# Redesigning a Minibinder Helix Against a Bacteroidota Glycosyltransferase

A histidine stood out at this site: a polar, aromatic side chain on a strand, surrounded mostly by greasy neighbors. The target was a glycosyltransferase from Bacteroidota, possibly a single domain of it. The binder was a 67-residue minibinder whose first helix supplied most of the interface.

Target sequence: MKILIITLHADPTIPPGAQEGGGTHMYINELINLLIYKQVDSLFITRKASGGSDFFQYGPVKLKRISIGPEGIWDKSNLDNIEEVIKITIDKELQSQGFVPDLIHSVYWHSGRAALHFSEALNVPFIHTIISNGIKKQKSGFEIPPQRIEMEKRIFNSAKFLIAISAQEKENLIKYYGIPENKIKVIGRGVDNIFLKDIYDGNGTLLSKQEPNINTDDSI

Starting binder sequence: ERRRRRRRLRRRRRAARRHFILVIYLLVLLESNNSQGDGGVRDQLRERLEAMMERLEDFIEEAEEEE

Folding the sequences together gives this model.
């Protein structure tokens, strides 16, 4: 099985405290560690937010950091209006790697937008992890990009399963987006600090601080 | 003593959560491969994966309640 993971806003090589959305970075690092442990053939694609290598490989698990706009930590809103650049860049990377996924896993709505496209283009299913939803953010007084909620509706309805990080989020998805309950899988309530720490403590080092020992750059 | 029991419970929850995503991947991949006529083996594997997912969900919920 070959899994494509798209997580555009959460470069896992950056420590969680260095930018907003630390919970997402922790989630992606846990997923990387799981797929390494299980030796799952996978490709993670994220936007390169810091210096260093563009490519990391841990056996069958690969991480490619793609260049979109200036290098550096971005406000997530900078991803809102560059869908075409994102699609073209990911497509080039899939071709360069010769990676034909059997399944796509997207994290957050920008990545879900890309997954929706590639799921249709490649005729493969996708699953989607919700970090936050636009309707809940709007009800909390946040300003939301005009296209977010409509795009989320398309993503949530097209994904095979939705992964929610809490029971409250599952309830909000049912209530605000009309999603069938059996489509929503809950990982658990909140982030347990001991849980996250143990995932990182495979060798006592955070994955974002580990250097891969195989194919550390663009050897193409 | 209570802290030791809480640590063991949290370790069990971590194991369950790690495997949960893999079970979801396997279920999606199994369902997407509809072109094969080997329905008996696929149905048995689907039932096992679904049962495994339900046990993991139940265990996570019970562990959270005991905490």
């Amino acid at each position: 099985m070959k899994i494509l993971i798209i997580t555009l806003h959460a470069d896992p090589t950056i420590p969680p405290g260095a930018q907003e959305g630390g919970g997402t970075h922790m989630y992606i690092n846990e997923l990387i560690n799981l797929l390494i442990y299980k030796q799952v053939d996978s490709l993670f694609i994220t936007r390169k937010a810091s210096g260093g290598s563009d490519f990391f490989q841990y056996g069958p698990v690969k991480l490619k950091r793609i260049s979109i706009g200036p290098e550096g930590i971005w406000d997530k809103s900078n991803l809102d209006n560059i869908e075409e650049v994102i699609k073209i860049t990911i497509d080039k990377e899939l071709q360069s790697q010769g990676f034909v996924p059997d399944l796509i896993h997207s994290v957050y709505w920008h990545s879900g937008r890309a997954a929706l496209h590639f799921s249709e283009a490649l005729n493969v299913p996708f699953i989607h992890t919700i970090i936050s939803n636009g309707i809940k953010k709007q009800k909390s007084g946040f300003e939301i990009p005009p296209q977010r909620i409509e795009m989320e509706k398309r993503i949530f309805n097209s994904a095979k399963f939705l992964i929610a990080i809490s029971a409250q989020e599952k309830e909000n998805l049912i209530k605000y987006y009309g999603i069938p309950e059996n489509k929503i899988k809950v990982i658990g309530r909140g982030v347990d600090n001991i849980f996250l720490k143990d995932i990182y403590d495979g060798n006592g080092t955070l994955l974002s601080k580990q250097e891969p020992n195989i194919n550390t750059d663009d050897s193409i | 003593e209570r802290r030791r029991r809480r640590r063991r419970l949290r370790r069990r929850r971590r194991a369950a959560r790690r495997h949960f995503i893999l079970v979801i991947y396997l279920l999606v991949l199994l369902e997407s491969n509809n072109s094969q006529g080997d329905g008996g083996v696929r149905d048995q594997l689907r039932e096992r994966l679904e049962a495994m997912m339900e046990r993991l969900e139940d265990f996570i919920e019970e562990a959270e309640e005991e905490e």

The histidine was the target's H105. Around it lay the target's I3, L103 and I127 on strands, with L31 and L34 on a nearby helix. Charge framed this greasy floor: K160 and K185 on one side, E30 and D192 elsewhere. In the starting design, the binder's Y25 reached H105 with both packing and a hydrogen bond, while I24 and V28 covered neighboring strand residues.

Structures and outcomes alike were computed: each verdict was a prediction drawn from a modelled interface, not a measurement. Each candidate was built from the incumbent, the best design so far, and compared with it.

## 1. L29R

The substitution L29R left predicted affinity about where it was, so the starting design remained the incumbent. Position 29 lay late in the binder's first helix, where leucine had touched the target's M1 and D102. Arginine kept M1 but not D102, and the pose shifted, with the binder's Y25 now also meeting M1. The contact lost and the contact gained may have roughly offset each other.

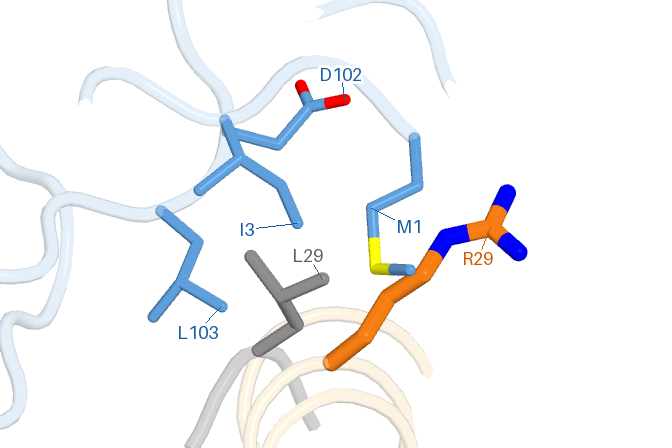
L29R beside the target's M1 and D102, with the old side chain in gray, the new one in orange and the target's residues in blue. In every panel, a dashed line is a polar contact in that particular model; the text goes by what most predictions agree on, which may be fewer bonds.

## 2. L29F

With L29F, the candidate was predicted to bind more tightly than the incumbent, and it was carried forward. Phenylalanine held both of leucine's contacts, M1 and D102 on the target. The pose shifted, and the binder's Y25 gained M1 and L31. A larger greasy side chain probably covered this edge more fully.

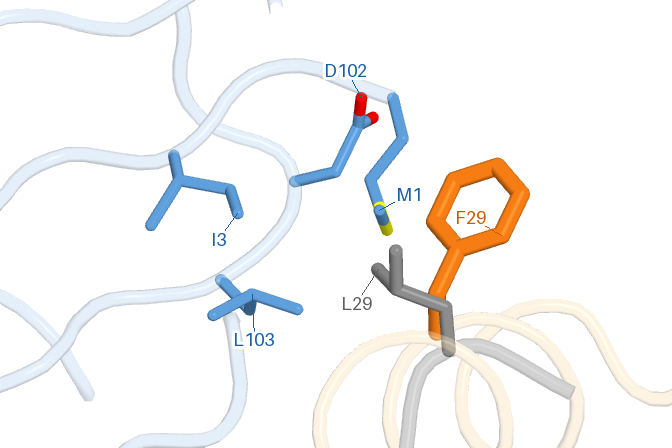
L29F beside the target's M1 and D102.

## 3. Y25L

The calculation strongly disfavored the substitution Y25L, and the incumbent stood. Y25 sat mid-helix, against the target's M1, I3, L31, L103, H105 and I127, and hydrogen-bonded to H105. With leucine, the model found no reliable placement, so there were no new contacts to read. Leucine is greasy but has neither a ring nor a polar group, which suggests that grease alone was not enough here.

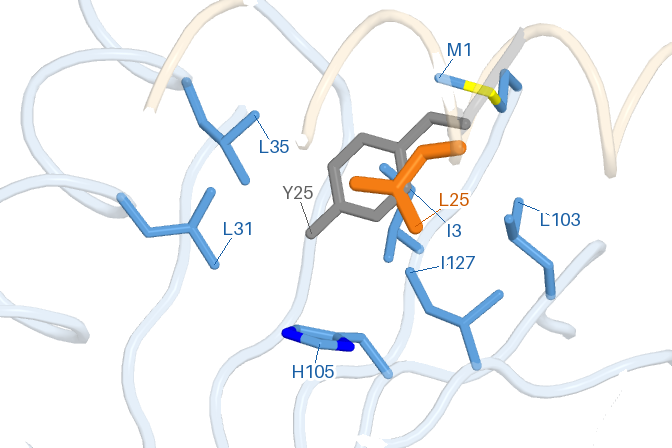
Y25L among the target's I3, L103, H105 and I127.

## 4. R14H and Y25H

The paired substitutions R14H and Y25H brought a predicted loss, and the incumbent was kept. R14, earlier on the same helix, had formed a salt bridge with the target's E30; H14 instead rested against I194 and F195. H25 retained the hydrogen bond to the target's H105 but gave up L31 and L103. Histidine's smaller ring may have filled the site less well, though the pair cannot be separated.

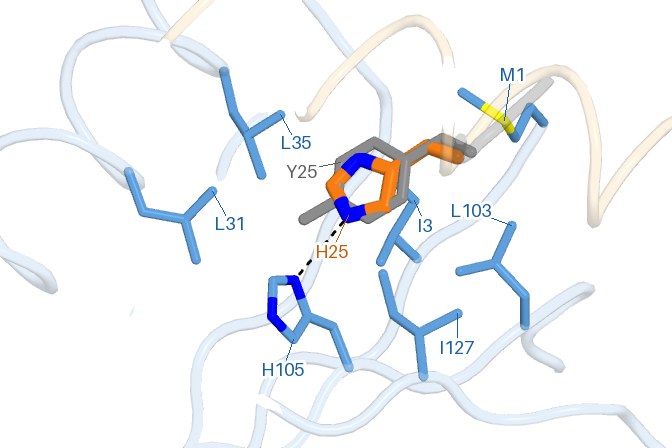
Y25H, from the R14H and Y25H pair, near the target's L31, L103 and H105.

## 5. L27R

The predicted effect of L27R was positive, and this candidate became the incumbent. L27 had touched the target's F161. R27 still did, despite lying close to K160, a residue of like charge. Meanwhile the binder's E31 gained a salt bridge with K160, and E57 lost one with K185. Arginine's long carbon chain may have preserved the greasy contact, with E31 helping to balance the charge.

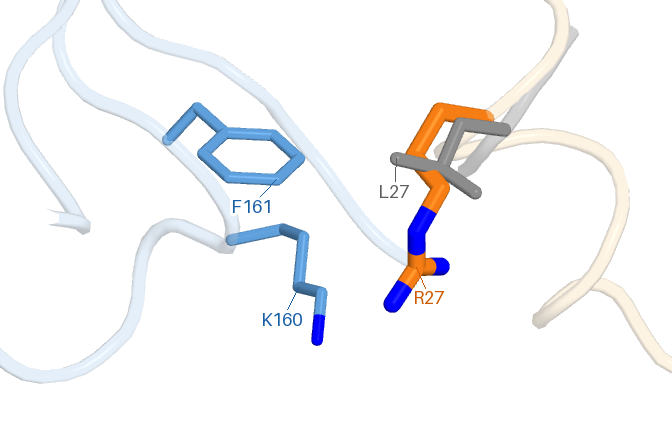
L27R beside the target's K160 and F161.

## 6. Y25V

For Y25V, predicted affinity fell sharply, so the incumbent did not change. Tyrosine's contacts by then also included the target's L35. With valine, the interface could not be modelled with any confidence. Valine is smaller than tyrosine and has no ring or hydroxyl, so it could not be expected to replace either the packing or the hydrogen bond to H105.

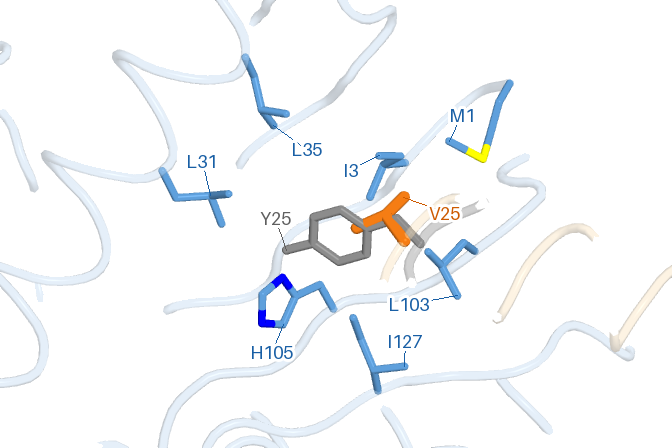
Y25V among the target's L35, L103, H105 and I127.

## 7. Y25N

The substitution Y25N was heavily disfavored by the calculation, leaving the incumbent in place. Again the model offered no trustworthy pose. Asparagine can form hydrogen bonds, but it is small and lacks a ring. Polarity without aromatic bulk probably suited this largely greasy pocket poorly.

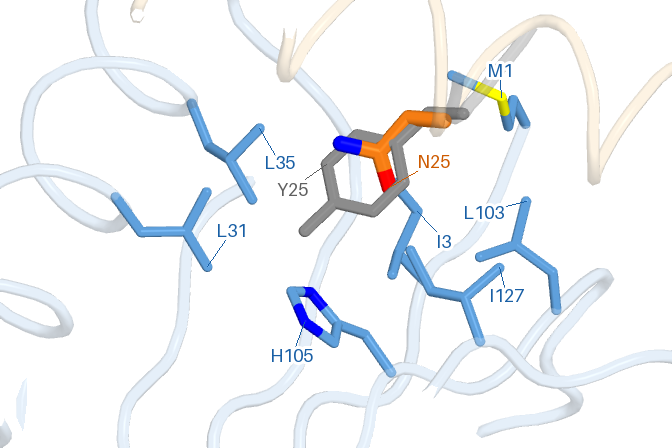
Y25N, laid onto the earlier design's pose, near the target's I3, L103, H105 and I127.

## 8. R10E and R27P

Together, R10E and R27P produced a large predicted loss, and the incumbent was retained. R10, near the start of the helix, had made only marginal contact with the target's D192, while R27 rested on F161 near K160. Neither new side chain could be placed reliably. Proline tends to disrupt a helix when placed inside one, making R27P a plausible culprit, but R10E also reversed a charge near D192 and the two were never tested apart.

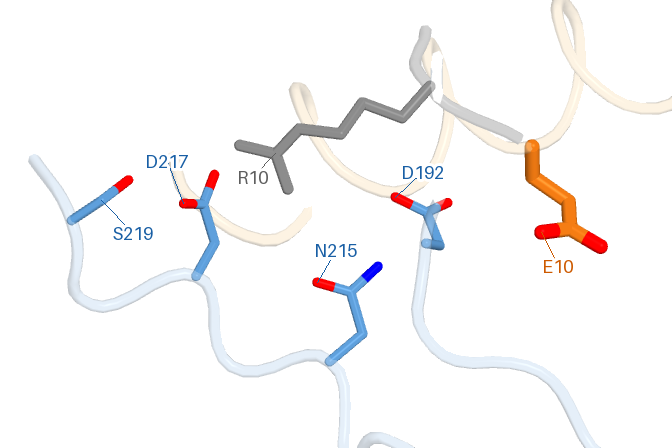
R10E, from the R10E and R27P pair, laid onto the earlier design's pose near the target's D192.

## 9. Y25F

Y25F was predicted to bind more weakly than the incumbent, which therefore stayed, but the loss was smaller than with leucine, valine or asparagine. Phenylalanine kept most of tyrosine's packing, including the target's L103, H105 and I127, but lost L35 and the hydrogen bond to H105. The pose also shifted. Since the two side chains differ only by a hydroxyl, that group appeared to matter, with the ring preserving part of the fit.

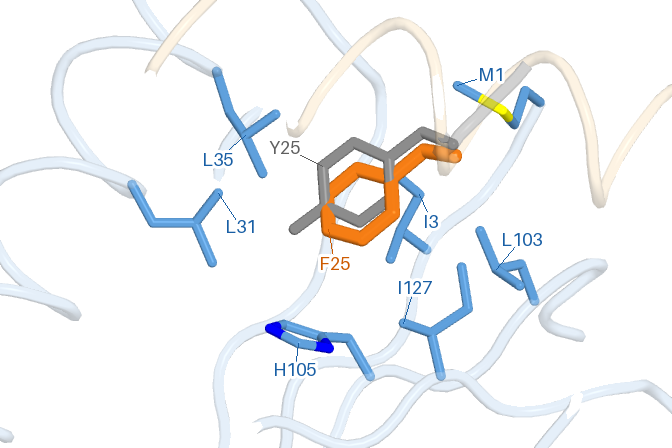
Y25F near the target's L35, L103, H105 and I127.

## 10. F20E

The calculation disfavored F20E, and the incumbent held. F20, one of the earlier residues of the helix's contact face, had lain against the target's K185 and I187. E20 kept only I187; no salt bridge with K185 appeared, although the charges were opposite. The pose shifted, and the binder's R17, R18 and R27 each lost a contact. Replacing a greasy ring with a charged chain probably weakened the packing.

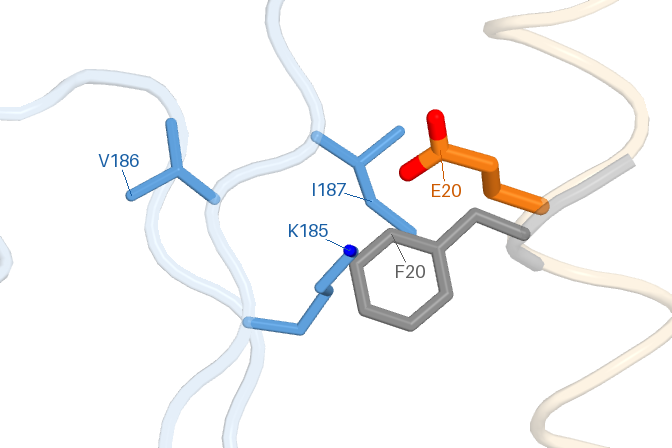
F20E beside the target's K185 and I187.

## 11. F20Y

A predicted loss also followed F20Y, so there was no new incumbent. Tyrosine still touched the target's K185 and I187, so its own contacts do not explain the result. Changes elsewhere were mixed: the binder's E57 gained a salt bridge with K185, while E31 lost its own with K160 and V28 lost L103. The added hydroxyl may simply have been unwelcome in a spot that suited a plain greasy ring.

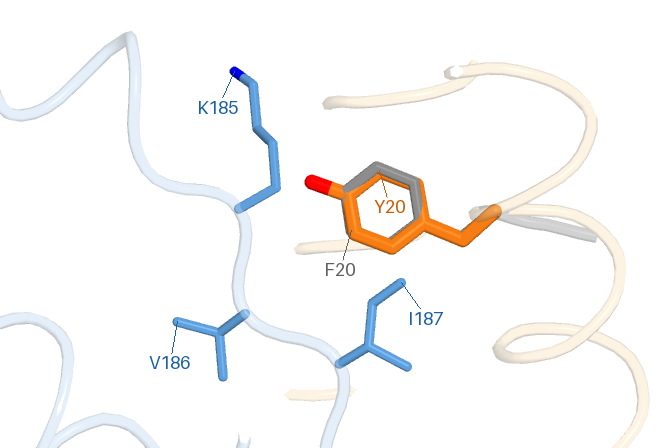
F20Y beside the target's K185 and I187.

## 12. Y25E

Predicted affinity dropped steeply with Y25E, and the incumbent remained. No dependable pose emerged. Glutamate put a negative charge where tyrosine had packed among the target's I3, L35, L103 and I127, and burying charge against greasy residues is generally costly.

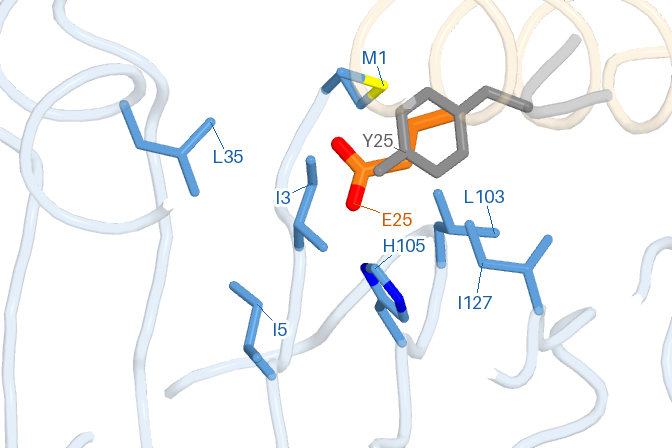
Y25E near the target's I3, L35, L103, H105 and I127.

## 13. L22W

The substitution L22W was favored by the calculation, and the candidate was adopted as the incumbent. L22 had touched the target's L34 and K38; W22 held both and added M1 and V40. The binder's R17 gained a salt bridge with E30, although Y25 and L26 gave up contacts with M1. Tryptophan's broad ring system likely covered more greasy surface.

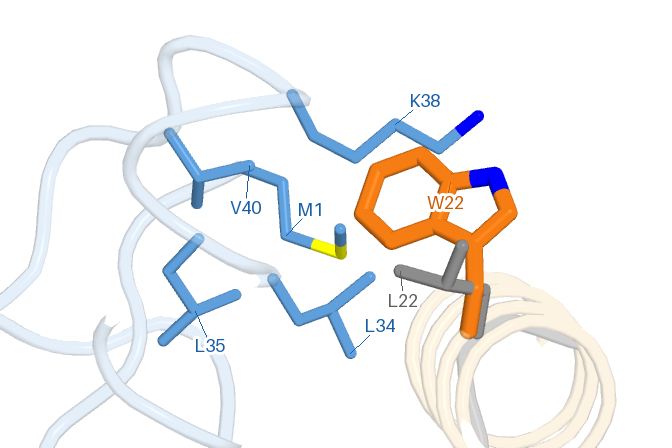
L22W beside the target's M1, L34, K38 and V40.

## 14. I24L

I24L had a negative predicted effect, and the incumbent was unchanged. I24 had packed against the target's I127, I163 and K185. Leucine kept the first two, gained F161 and lost K185. Both residues are greasy and equal in size, differing in where they branch, so shape may have mattered; the contacts alone do not settle it.

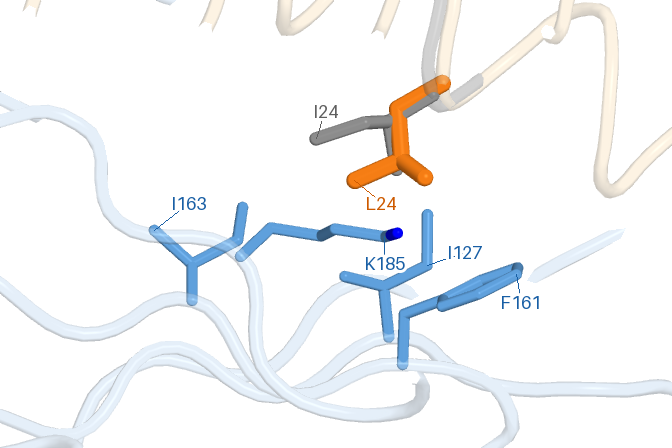
I24L beside the target's I127, F161, I163 and K185.

## 15. R17T and I60E

The pair R17T and I60E was predicted to bind more weakly, so the incumbent carried on. R17 had bridged to the target's E30, packed on I187 and hydrogen-bonded to the backbone of G188 and R189. T17 kept only I187. On the second helix, E60 retained I60's contact with I187 and gained a hydrogen bond to the backbone of G188. Threonine was probably too short to replace arginine's polar reach, but the pair leaves the blame unassigned.

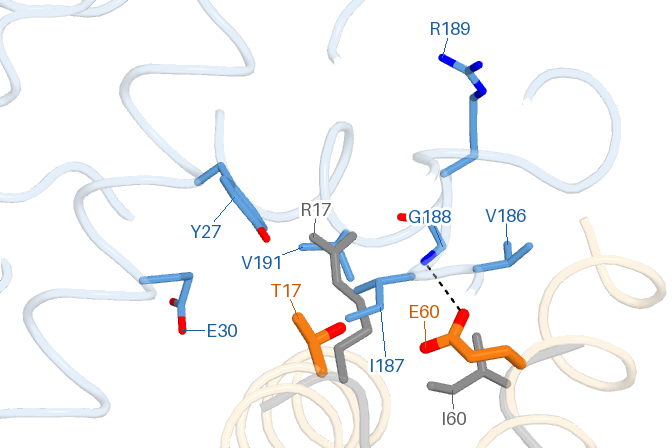
R17T and I60E near the target's E30, I187, G188 and R189.

## 16. E31Y

E31Y brought a large predicted loss, and the incumbent was not replaced. Near the end of the first helix, E31 had packed against the target's K160 and formed a salt bridge with it. Y31 made no lasting contact with the target. Tyrosine carries no negative charge to pair with lysine, which probably contributed to the drop.

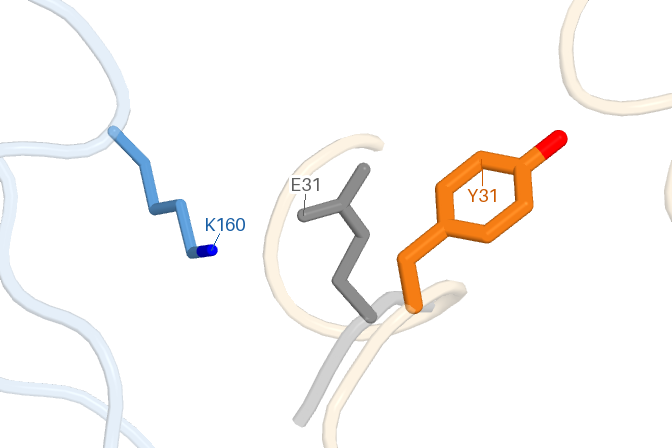
E31Y beside the target's K160.

## 17. R17Q and H19T

Predicted affinity rose with R17Q and H19T together, and this candidate became the incumbent. Q17 gave up R17's salt bridge with the target's E30, but hydrogen-bonded to the backbone of I187 and packed on I187 and V191. The binder's R13 gained a hydrogen bond to the backbone of R189. Position 19 had no lasting target contact before or after. Glutamine, longer than threonine and still polar, may have suited this loop, though H19T's share is unknown.

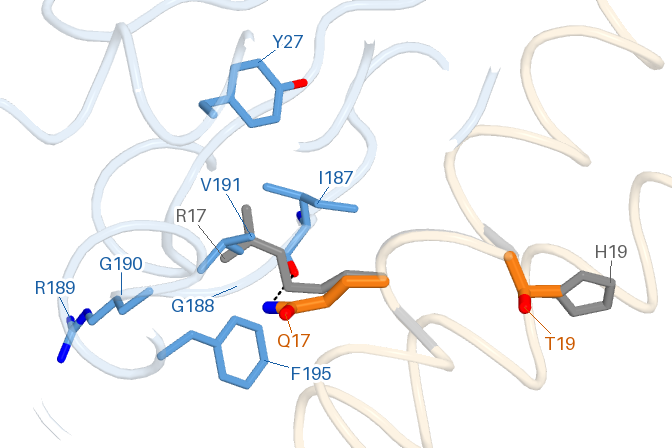
R17Q and H19T near the target's I187, R189 and V191.

## The overall best

The last candidate was the best of the series, carrying R17Q, H19T, L22W, L27R and L29F. It was predicted to bind far more tightly than the starting design.

Final binder sequence: ERRRRRRRLRRRRRAAQRTFIWVIYLRVFLESNNSQGDGGVRDQLRERLEAMMERLEDFIEEAEEEE

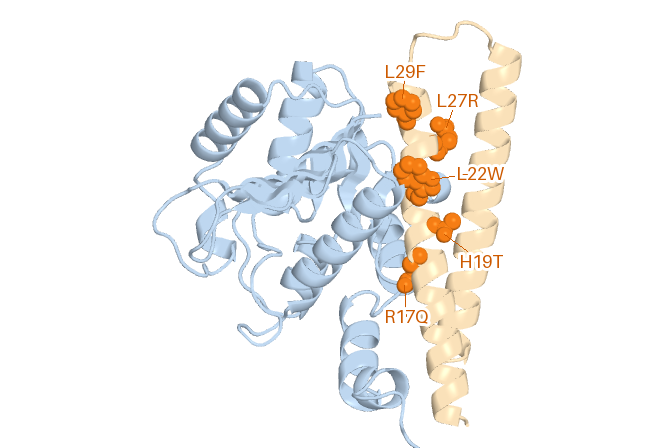
The whole final complex, with the target in pale blue, the binder in pale orange and the side chains that differ from the start as orange spheres.

## What this target wants from a binder

The predictions favored a first helix with a greasy, aromatic face and a few well-placed polar groups. Position 25 was the clearest anchor: tyrosine combined a ring with a hydrogen bond to the target's H105. Losing the hydroxyl cost something, and losing the ring as well cost far more.

Around that anchor, large greasy side chains did well. Tryptophan at 22 and phenylalanine at 29 were preferred to leucine, while arginine at 29 was merely neutral. Phenylalanine at 20 outdid both tyrosine and glutamate, and isoleucine at 24 outdid leucine.

At the edges, charge and reach mattered. Glutamate at 31 suited the target's K160, and arginine at 27 was favored even beside that lysine. At 17, a side chain able to hydrogen-bond to the target's 187–189 loop looked useful; glutamine did well and threonine poorly, but each was tested alongside another substitution.

What the predictions advised against was small, ringless or charged replacements at 25, and loss of the negative charge at 31. Proline within the helix was also suspect, though its only test came paired with R10E.